# Mutational study of an antibody Fv designed against ArdR

The target was ArdR, a bacterial antirestriction protein. Its site comprised a helical stretch rich in lysine and arginine, together with neighbouring loops and strands.

Target sequence: MDKIIKLNKLIKIAERWRKVNKEYEAGVVLIWGSKAYGWKDQLRDPHQERPGAIAVDAAGQVFEAQGGDDYNGAKCWIRMKDSGVVN

Starting heavy and light variable domains: VH: QVQLVQSGAEVKKPGASVKVSCKASGYTFTKYDMHWVRQAPGQRLEWMGDINPKKRYTGYNQKFKGRVTITRDTSASTAYMELSSLRSEDTAVYYCARDYYGVGGSWGQGTLVTVSS VL: DIVMTQSPLSLPVTPGEPASISCRSRQSLVLFGGVNYLAWYLQKPGQSPQLLIYKGTSRFSGVPDRFSGSGSGTDFTLKISRVEAEDVGVYYCFQFLEEPDTFGGGTKLEIK

This is the structural model for those sequences.
């Protein structure tokens, strides 16, 4: 339940950003600490992001930057699976 | 031309529920979110929540959590707001508004809901 | 919730003269890229609200250019360069940075 609530909150944060910034129809919205902080044209370059950073694509798929450290950045993007709350 | 036509005024008793409809025309219904906003007599506007009609994602003002349900019927191009467990302080005009860059751009005519014993 | 404070509460204006309405948020309404998550509405007597300004400074379709929005971060101003009789009503600022979206308390503009 806690993970499902977190995923929905992240998707909602990204959607609210995209409604305001309609010129950014693709790519991923970057989220840290429940705030959108950036946008990339595609899911790439995990080393540019801190471990624990979130990316949400236009389809509502959620990814987390994992591995590495705050100095070197993350090593990969891992998809966070939706457990059936997407409505 | 974007048009939002809401259902008619309602009179309810405390404890009842009300479901206000908002029929959209003049645009692709699933392309734009719908906001719900209310205004009690003499009070400021108050955002209640919104819905993404394509994906069904909703957001709610926590003040109303547990009492407000926002839904839609895409085949009818209609959004709905249901408020349960009505109280006298829920007497207000209820508006739907189509999203425009994160805010309500085009507004329905409003639906007066009166809650009295 | 982000608290929005408007001033003045009531604004009597002589037709043809300028008017200025202030809105202050308890926290910054700017995200990356410099976009201000602030809008202005007018609610004329007996009518639904109508959007005037979004993103802090952008005029909505059909809004006369005598209406302008300015400010950034926490302090925002709506200006009407020459008030007309049809401008009478209550003006609301509105933040949409974070849920729940919130309105200011309103500023009633009156002719006199």
């Amino acid at each position: 339940m806690d993970k499902i609530i977190k995923l929905n909150k992240l998707i909602k944060i990204a959607e609210r950003w995209r409604k305001v910034n309609k010129e950014y129809e693709a790519g991923v919205v970057l989220i840290w600490g429940s705030k959108a902080y950036g946008w990339k044209d595609q899911l790439r370059d995990p080393h540019q992001e801190r471990p624990g950073a979130i990316a949400v694509d236009a389809a509502g798929q959620v990814f987390e930057a994992q591995g590495g450290d705050d100095y070197n950045g993350a090593k990969c993007w891992i998809r966070m699976k939706d457990s059936g709350v997407v409505n | 031309q974007v048009q939002l036509v809401q259902s008619g005024a309602e009179v309810k008793k405390p404890g009842a529920s009300v479901k206000v409809s908002c029929k959209a025309s003049g645009y692709t219904f699933t392309k734009y979110d719908m906001h719900w906003v209310r205004q009690a007599p003499g009070q400021r506007l108050e955002w209640m929540g919104d819905i993404n009609p394509k994906k069904r994602y909703t957001g709610y003002n926590q003040k109303f959590k547990g009492r407000v349900t926002i839904t839609r019927d895409t085949s009818a191009s209609t959004a709905y707001m249901e408020l349960s467990s009505l109280r006298s302080e829920d007497t207000a005009v209820y508006y739907c508004a189509r999203d425009y860059y994160g805010v309500g751009g085009s507004w329905g005519q409003g639906t007066l809901v009166t809650v009295s014993s | 919730d982000i608290v929005m404070t408007q001033s003045p509460l009531s604004l009597p204006v002589t037709p043809g003269e300028p008017a200025s309405i202030s809105c202050r948020s308890r926290q910054s309404l700017v995200l990356f890229g410099g976009v201000n998550y602030l809008a202005w509405y007018l609610q004329k007597p007996g009518q639904s609200p109508q959007l005037l300004i979004y993103k802090g400074t952008s005029r909505f379709s059909g809004v006369p250019d005598r209406f302008s929005g300015s400010g950034s971060g926490t302090d925002f101003t709506l200006k009407i360069s020459r008030v007309e009789a049809e401008d009478v009503g209550v003006y609301y600022c509105f933040q949409f940075l974070e849920e729940p979206d919130t309105f200011g308390g309103g500023t009633k503009l009156e002719i006199k």

All structures and binding effects described here were computed, not measured. Numbering is sequential along each chain and follows no antibody scheme. Binder residues are marked heavy or light, and all others belong to ArdR. Each mutant was compared with its parent sequence, the best design at that point.

## 1. Light Leu97Tyr

Light Leu97, in CDR-L3, had no persistent contact with ArdR. Given tyrosine there, the binder was predicted to bind no differently, and the parent sequence was kept. The ring lay against Lys35, which also paired with light Glu98, and the light Phe96 backbone hydrogen-bonded to Arg16. Loss of the hydrogen bond from light Tyr37 to Asn21 may have offset these gains.

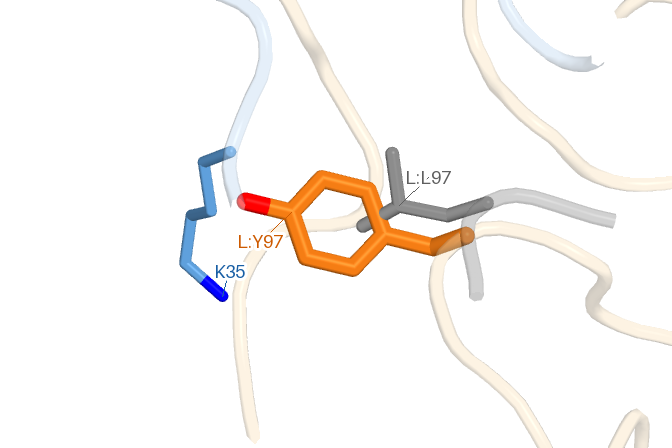
Light Leu97Tyr, with the old side chain in gray, the new one in orange and target Lys35 in blue. Each close-up shows one of several predicted models, with close polar atoms joined by dashes; some don't hold up in repeat predictions, and the text doesn't count them.

## 2. Heavy Lys55Tyr and light Asp101Glu

Heavy Lys55 (CDR-H2) hydrogen-bonded to the Ala58 backbone, and light Asp101 (CDR-L3) formed a salt bridge with Arg16. Relative to the parent sequence, the mutations made the modelled interaction neither stronger nor weaker, and were dropped. Glutamate preserved the salt bridge. Tyrosine only grazed Asn87, but a new hydrogen bond between heavy Asn52 and Glu15 perhaps compensated.

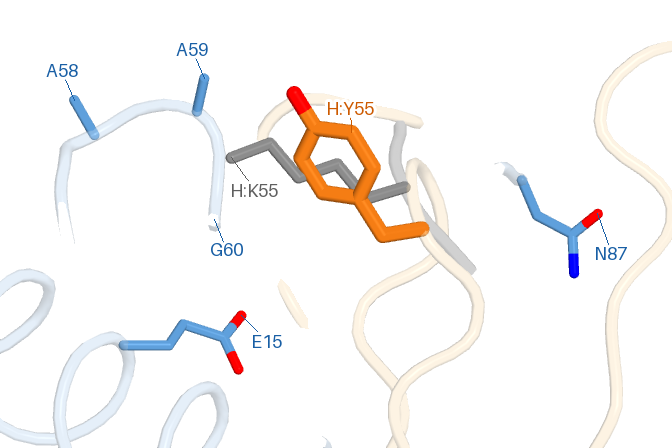
Heavy Lys55Tyr, shown with target Glu15, Ala58 and Asn87.

## 3. Heavy Tyr57Trp and light Tyr37Trp

Heavy Tyr57 (CDR-H2) rested on Ile11 and Glu15, while light Tyr37 (CDR-L1) met Val20 and hydrogen-bonded to Asn21. The tryptophans appeared to leave predicted affinity lower and were not retained. They reached further, to Gly60 in the heavy case and Arg16 and Trp17 in the light, but the hydrogen bonds to Asn21 and from heavy Lys55 to Ala58 disappeared. Extra packing may not have repaid those polar losses.

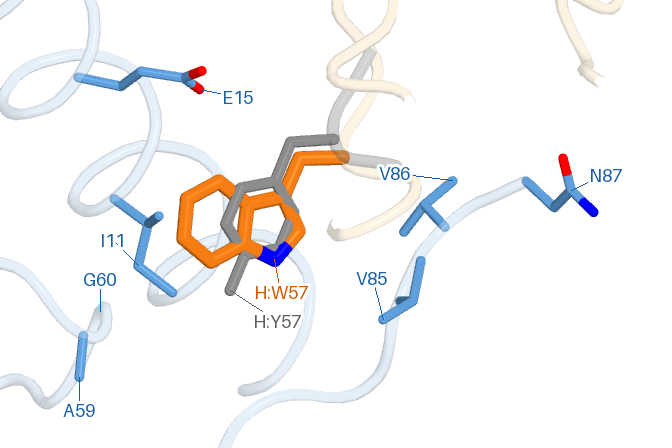
Heavy Tyr57Trp, shown with target Ile11, Glu15 and Gly60.

## 4. Heavy Tyr101Arg and light Val35Ile

Changes were made to heavy Tyr101 (CDR-H3), which lay against Val20 and Lys22, and light Val35 (CDR-L1), which brushed Val20 and Asn21. The computed outcome for binding was essentially no change, so the parent sequence stood. Isoleucine stayed peripheral, arginine kept only Lys22, and light Lys55 lost its hold on Val20. The contacts did not explain why these losses were tolerated.

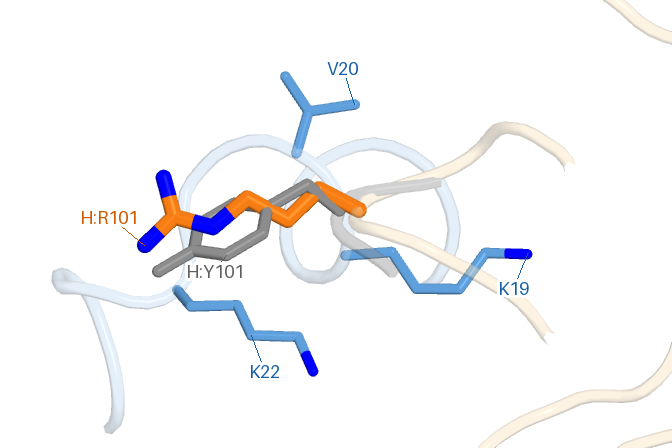
Heavy Tyr101Arg, shown with target Lys19, Val20 and Lys22.

## 5. Heavy Arg56His

Heavy Arg56 (CDR-H2) made only glancing contact with Asn87. With histidine instead, the binder was expected to bind about as well, and the mutation was set aside. Histidine found no lasting partner, suggesting that this position contributed little.

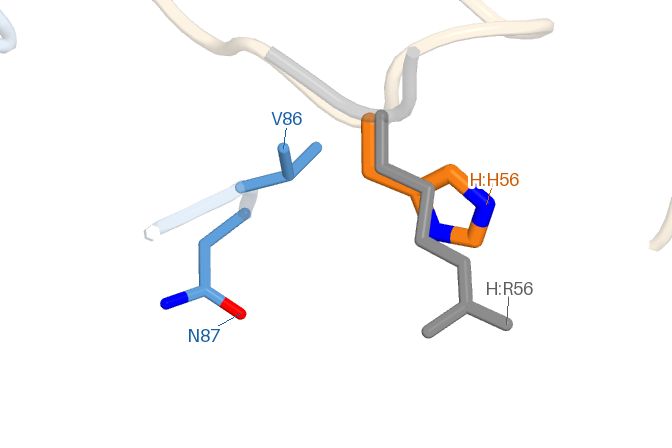
Heavy Arg56His, shown with target Val86 and Asn87.

## 6. Heavy Asp50Ala, Gly59Tyr and Asp99Ala, and light Phe96Met

Heavy Asp50 (CDR-H2) formed salt bridges with Lys12, Arg16 and Lys19. Heavy Gly59 (CDR-H2) grazed Lys12, heavy Asp99 (CDR-H3) grazed Lys19 and Lys22, and light Phe96 (CDR-L3) leaned on Val20. Relative to the parent sequence, the mutations made the predicted interaction far weaker, and were discarded. The complex could not be modelled reliably. Removing acids opposite a basic helix was a plausible cause, although no mutation was isolated.

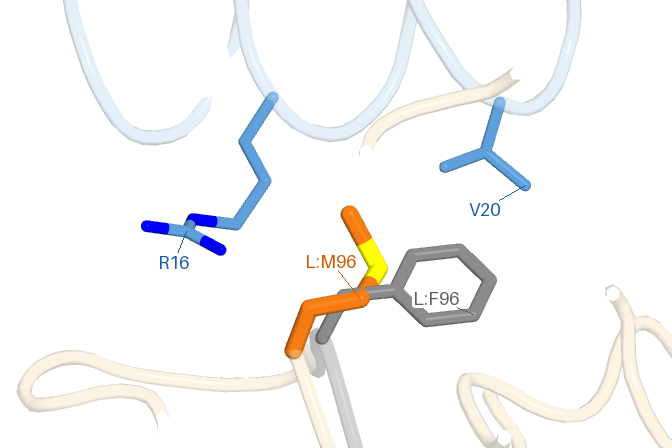
Light Phe96Met, shown with target Arg16 and Val20.

## 7. Light Phe96Leu

Light Phe96, whose ring rested on Val20, was changed alone to leucine. This seemed to leave predicted affinity higher, and the mutant became the parent sequence. Leucine only skimmed Arg16 and Val20, so direct contacts did not account for the gain. A smaller side chain may have let the helix settle more comfortably.

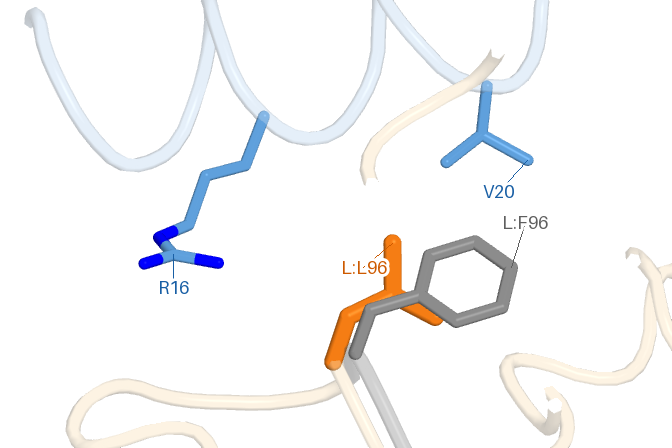
Light Phe96Leu, shown with target Arg16 and Val20.

## 8. Heavy Asp33Thr and Tyr101Leu, and light Leu31Tyr and Tyr37Phe

Heavy Asp33 (CDR-H1) formed a salt bridge with Lys19 while lying near the like-charged Glu15, and heavy Tyr101 met Val20 and Lys22. In CDR-L1, light Leu31 brushed Trp17 and Ala36, and light Tyr37 engaged Val20 and Asn21. When all were changed, the computed outcome for binding was a steep decline, and the parent sequence remained. No trustworthy arrangement of the complex emerged. Threonine lacks the charge that paired with Lys19, and phenylalanine a hydroxyl to offer Asn21, either of which could have mattered.

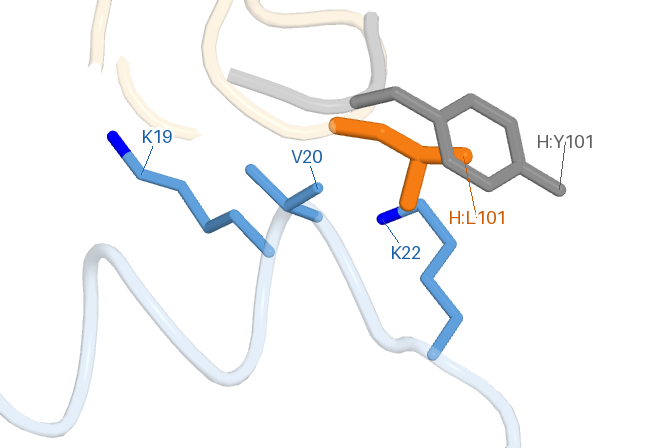
Heavy Tyr101Leu, superimposed on the earlier design's pose, with target Lys19, Val20 and Lys22.

## 9. Heavy Gly59Trp and light Gly33Pro

Heavy Gly59 scarcely reached Lys12, and light Gly33 (CDR-L1) had no regular partner. Given tryptophan and proline respectively, the binder was predicted to bind better, and both were carried forward. Tryptophan lay across Lys12, Glu15 and Arg16, and proline met Tyr24. The heavy Thr58 backbone gained a hydrogen bond to Lys12, although salt bridges from heavy Asp50 to Lys12 and heavy Asp99 to Lys19 were lost. The indole probably covered the aliphatic stems of the charged residues, and proline may have stiffened its loop, but their contributions could not be separated.

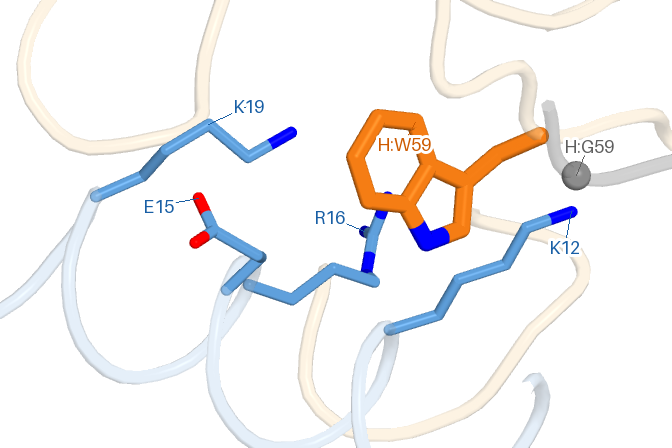
Heavy Gly59Trp, shown with target Lys12, Glu15, Arg16 and Lys19.

## 10. Light Leu31Ile, Leu38Phe, Gly56Ala and Leu97Tyr

Light Leu31 now rested on Lys35, whereas light Leu38 (CDR-L1), Gly56 (CDR-L2) and Leu97 made no sustained contact. Relative to the parent sequence, the mutations made the modelled interaction stronger, and all were adopted. Isoleucine met Ala36, while tyrosine lay against Lys35 and formed a backbone hydrogen bond to it. Phenylalanine and alanine stayed off the target, and heavy Asp50 lost its bridge to Arg16. Because light Leu97Tyr had been neutral in mutant 1, the gain presumably depended on its companions or the altered background.

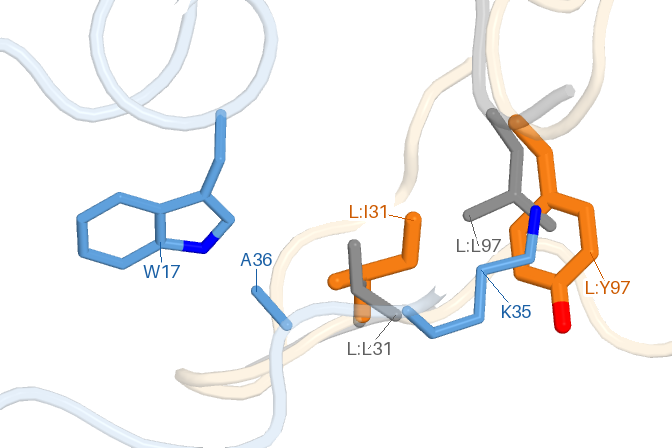
Light Leu31Ile and Leu97Tyr, shown with target Trp17, Lys35 and Ala36.

## 11. Light Tyr97Arg

Light Tyr97 held Lys35 through packing and a backbone hydrogen bond. Arginine there appeared to leave computed affinity lower, so tyrosine stayed. Both interactions vanished, and the new positive charge sat close to Lys35, where it was probably repelled.

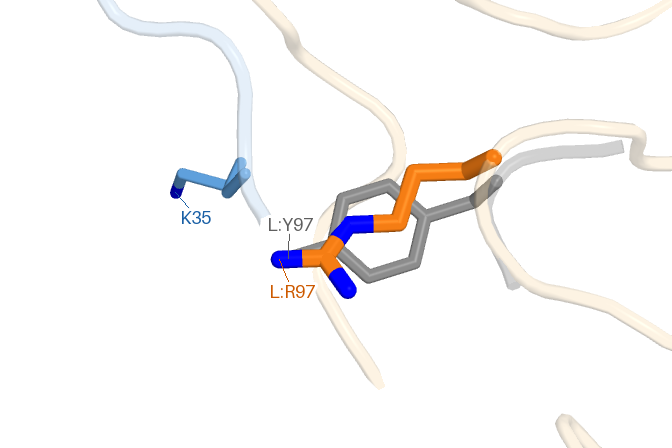
Light Tyr97Arg, shown with target Lys35.

## 12. Heavy Tyr101His and light Phe32Met

Heavy Tyr101 lay against Lys22. Light Phe32 (CDR-L1) nestled among target Trp17, Tyr24, Tyr37, Gly38 and Trp39, with a backbone hydrogen bond to Trp17. Both were changed, and the predicted outcome for binding was a large decline, so neither mutation was kept. Histidine retained Lys22 and added a hydrogen bond to the Val20 backbone, whereas methionine kept only its packing against Trp17. Light Pro33 also left Tyr24, and light Tyr97 lost its hydrogen bond. The contacts pointed to the light-chain mutation, though the pair could not establish this.

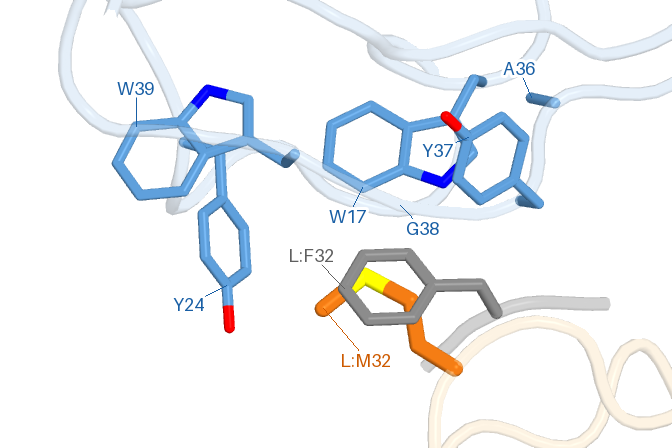
Light Phe32Met, shown with target Trp17, Tyr24, Tyr37, Gly38 and Trp39.

## 13. Heavy Tyr101Leu

Heavy Tyr101, still against Lys22, was next mutated alone. Given leucine, the binder was expected to bind no differently, and tyrosine was retained. Leucine made the same contact, suggesting that the ring was dispensable and that this mutation alone was unlikely to explain mutant 8.

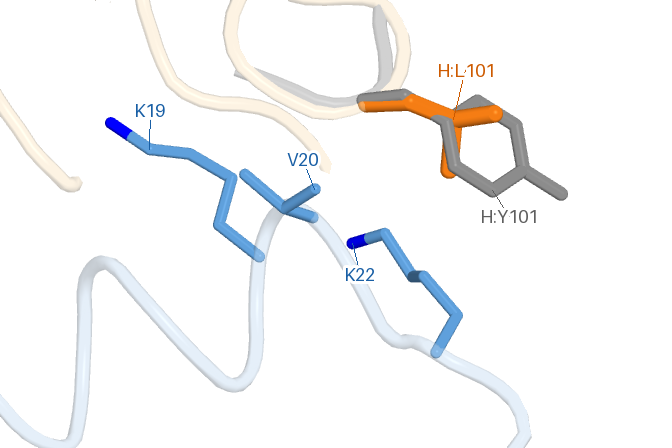
Heavy Tyr101Leu, shown with target Lys19, Val20 and Lys22.

## 14. Heavy Asn52Gly and Tyr101Lys, and light Ile31Leu and Leu96Met

Heavy Asn52 (CDR-H2) grazed Glu15, heavy Tyr101 met Lys22, light Ile31 met Ala36, and light Leu96 skimmed Arg16 and Val20. Relative to the parent sequence, the mutations made the computed interaction weaker, and were rejected. Glycine made no lasting contact, lysine only brushed Lys19 and Val20, and methionine remained marginal. Light Leu31 returned to Lys35, which gained a salt bridge with light Glu98 but lost its hydrogen bond to light Tyr97. Small losses, together with added positive charge near a basic surface, may have accumulated.

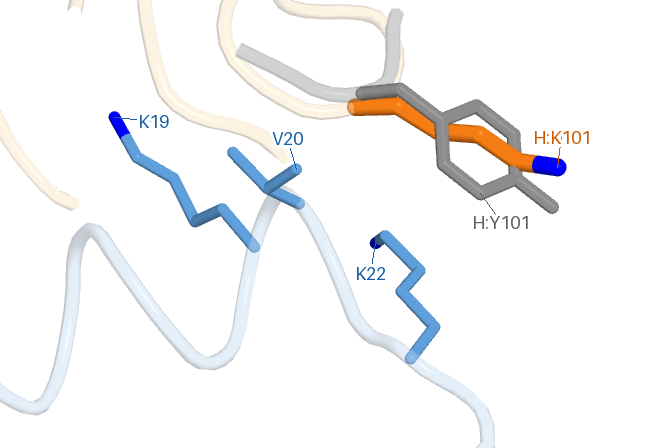
Heavy Tyr101Lys, shown with target Lys19, Val20 and Lys22.

## 15. Light Asp101Ser

Light Asp101 formed a salt bridge with Arg16. Serine seemed to leave predicted affinity lower and was not adopted. It still hydrogen-bonded to Arg16, but carried no charge. Since glutamate had been tolerated in mutant 2, negative charge was probably what counted here.

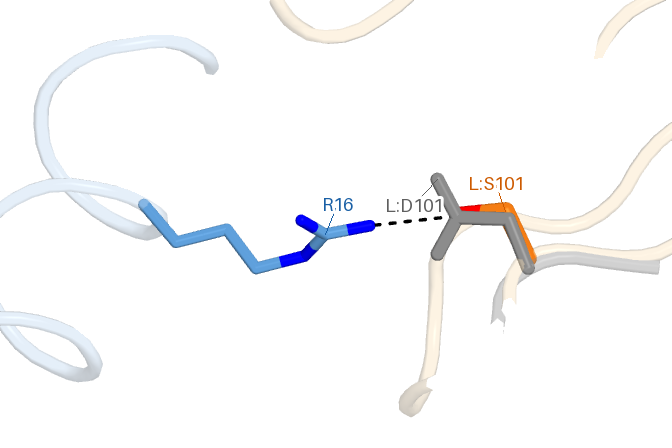
Light Asp101Ser, shown with target Arg16.

## 16. Light Phe32Leu

Light Phe32, seated in the aromatic cluster around Trp17, Tyr24 and Trp39, was changed alone to leucine. The modelled outcome for binding was a large decline, and phenylalanine was kept. Leucine reached Trp17 and Tyr24 but lost target Tyr37, Gly38 and Trp39 and the backbone hydrogen bond, while light Pro33 again left Tyr24. Taken with mutant 12, this suggested that hydrophobicity could not substitute for a broad, flat ring.

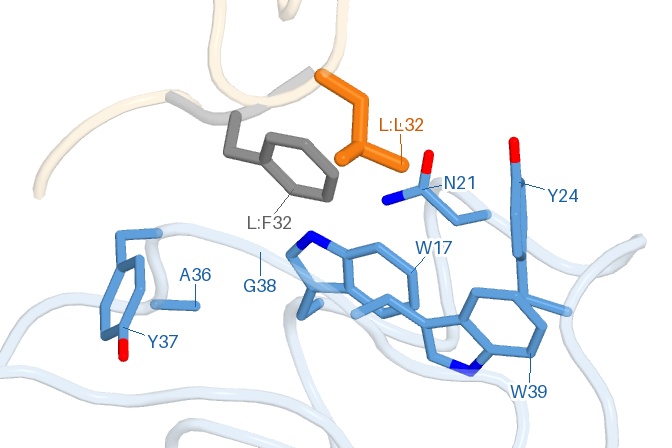
Light Phe32Leu, shown with target Trp17, Tyr24, Tyr37, Gly38 and Trp39.

## The resulting design and the preferences of ArdR

Mutant 10 was the best design overall and was predicted to bind far better than the start, with a confidently modelled interface. It carried heavy Gly59Trp and light Leu31Ile, Gly33Pro, Leu38Phe, Gly56Ala, Phe96Leu and Leu97Tyr.

Final sequence: VH: QVQLVQSGAEVKKPGASVKVSCKASGYTFTKYDMHWVRQAPGQRLEWMGDINPKKRYTWYNQKFKGRVTITRDTSASTAYMELSSLRSEDTAVYYCARDYYGVGGSWGQGTLVTVSS VL: DIVMTQSPLSLPVTPGEPASISCRSRQSLVIFPGVNYFAWYLQKPGQSPQLLIYKATSRFSGVPDRFSGSGSGTDFTLKISRVEAEDVGVYYCFQLYEEPDTFGGGTKLEIK

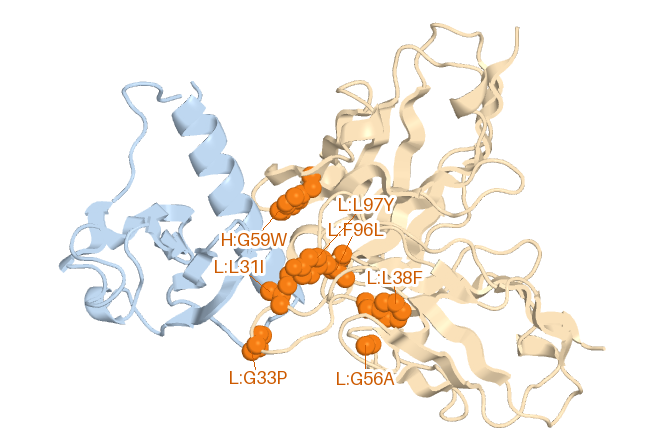
The final complex, with ArdR in pale blue, the binder in pale orange and side chains differing from the start as orange spheres.

The predictions favored a binder that engaged both the aromatic cluster and the basic helix of ArdR. Single mutations supported phenylalanine at light 32, an acid at light 101 facing Arg16, leucine over phenylalanine at light 96, and tyrosine over arginine at light 97. Heavy Trp59 along the helix, light Pro33 against Tyr24 and light Ile31 against Ala36 were favored only as parts of combinations. Heavy Asp33 and Asp50 paired with Lys19, heavy Tyr57 covered Ile11 and Glu15, and light Tyr37 held Val20 and Asn21. Mutants replacing any of these four fared worse, though none was tested alone.

Heavy 101 tolerated leucine or arginine, and heavy 56 histidine, without benefit. The predictions argued against aliphatic replacements at light 32, positive charge beside Lys35, enlarging heavy Tyr57 and light Tyr37 together, and removing the acids that faced the helix.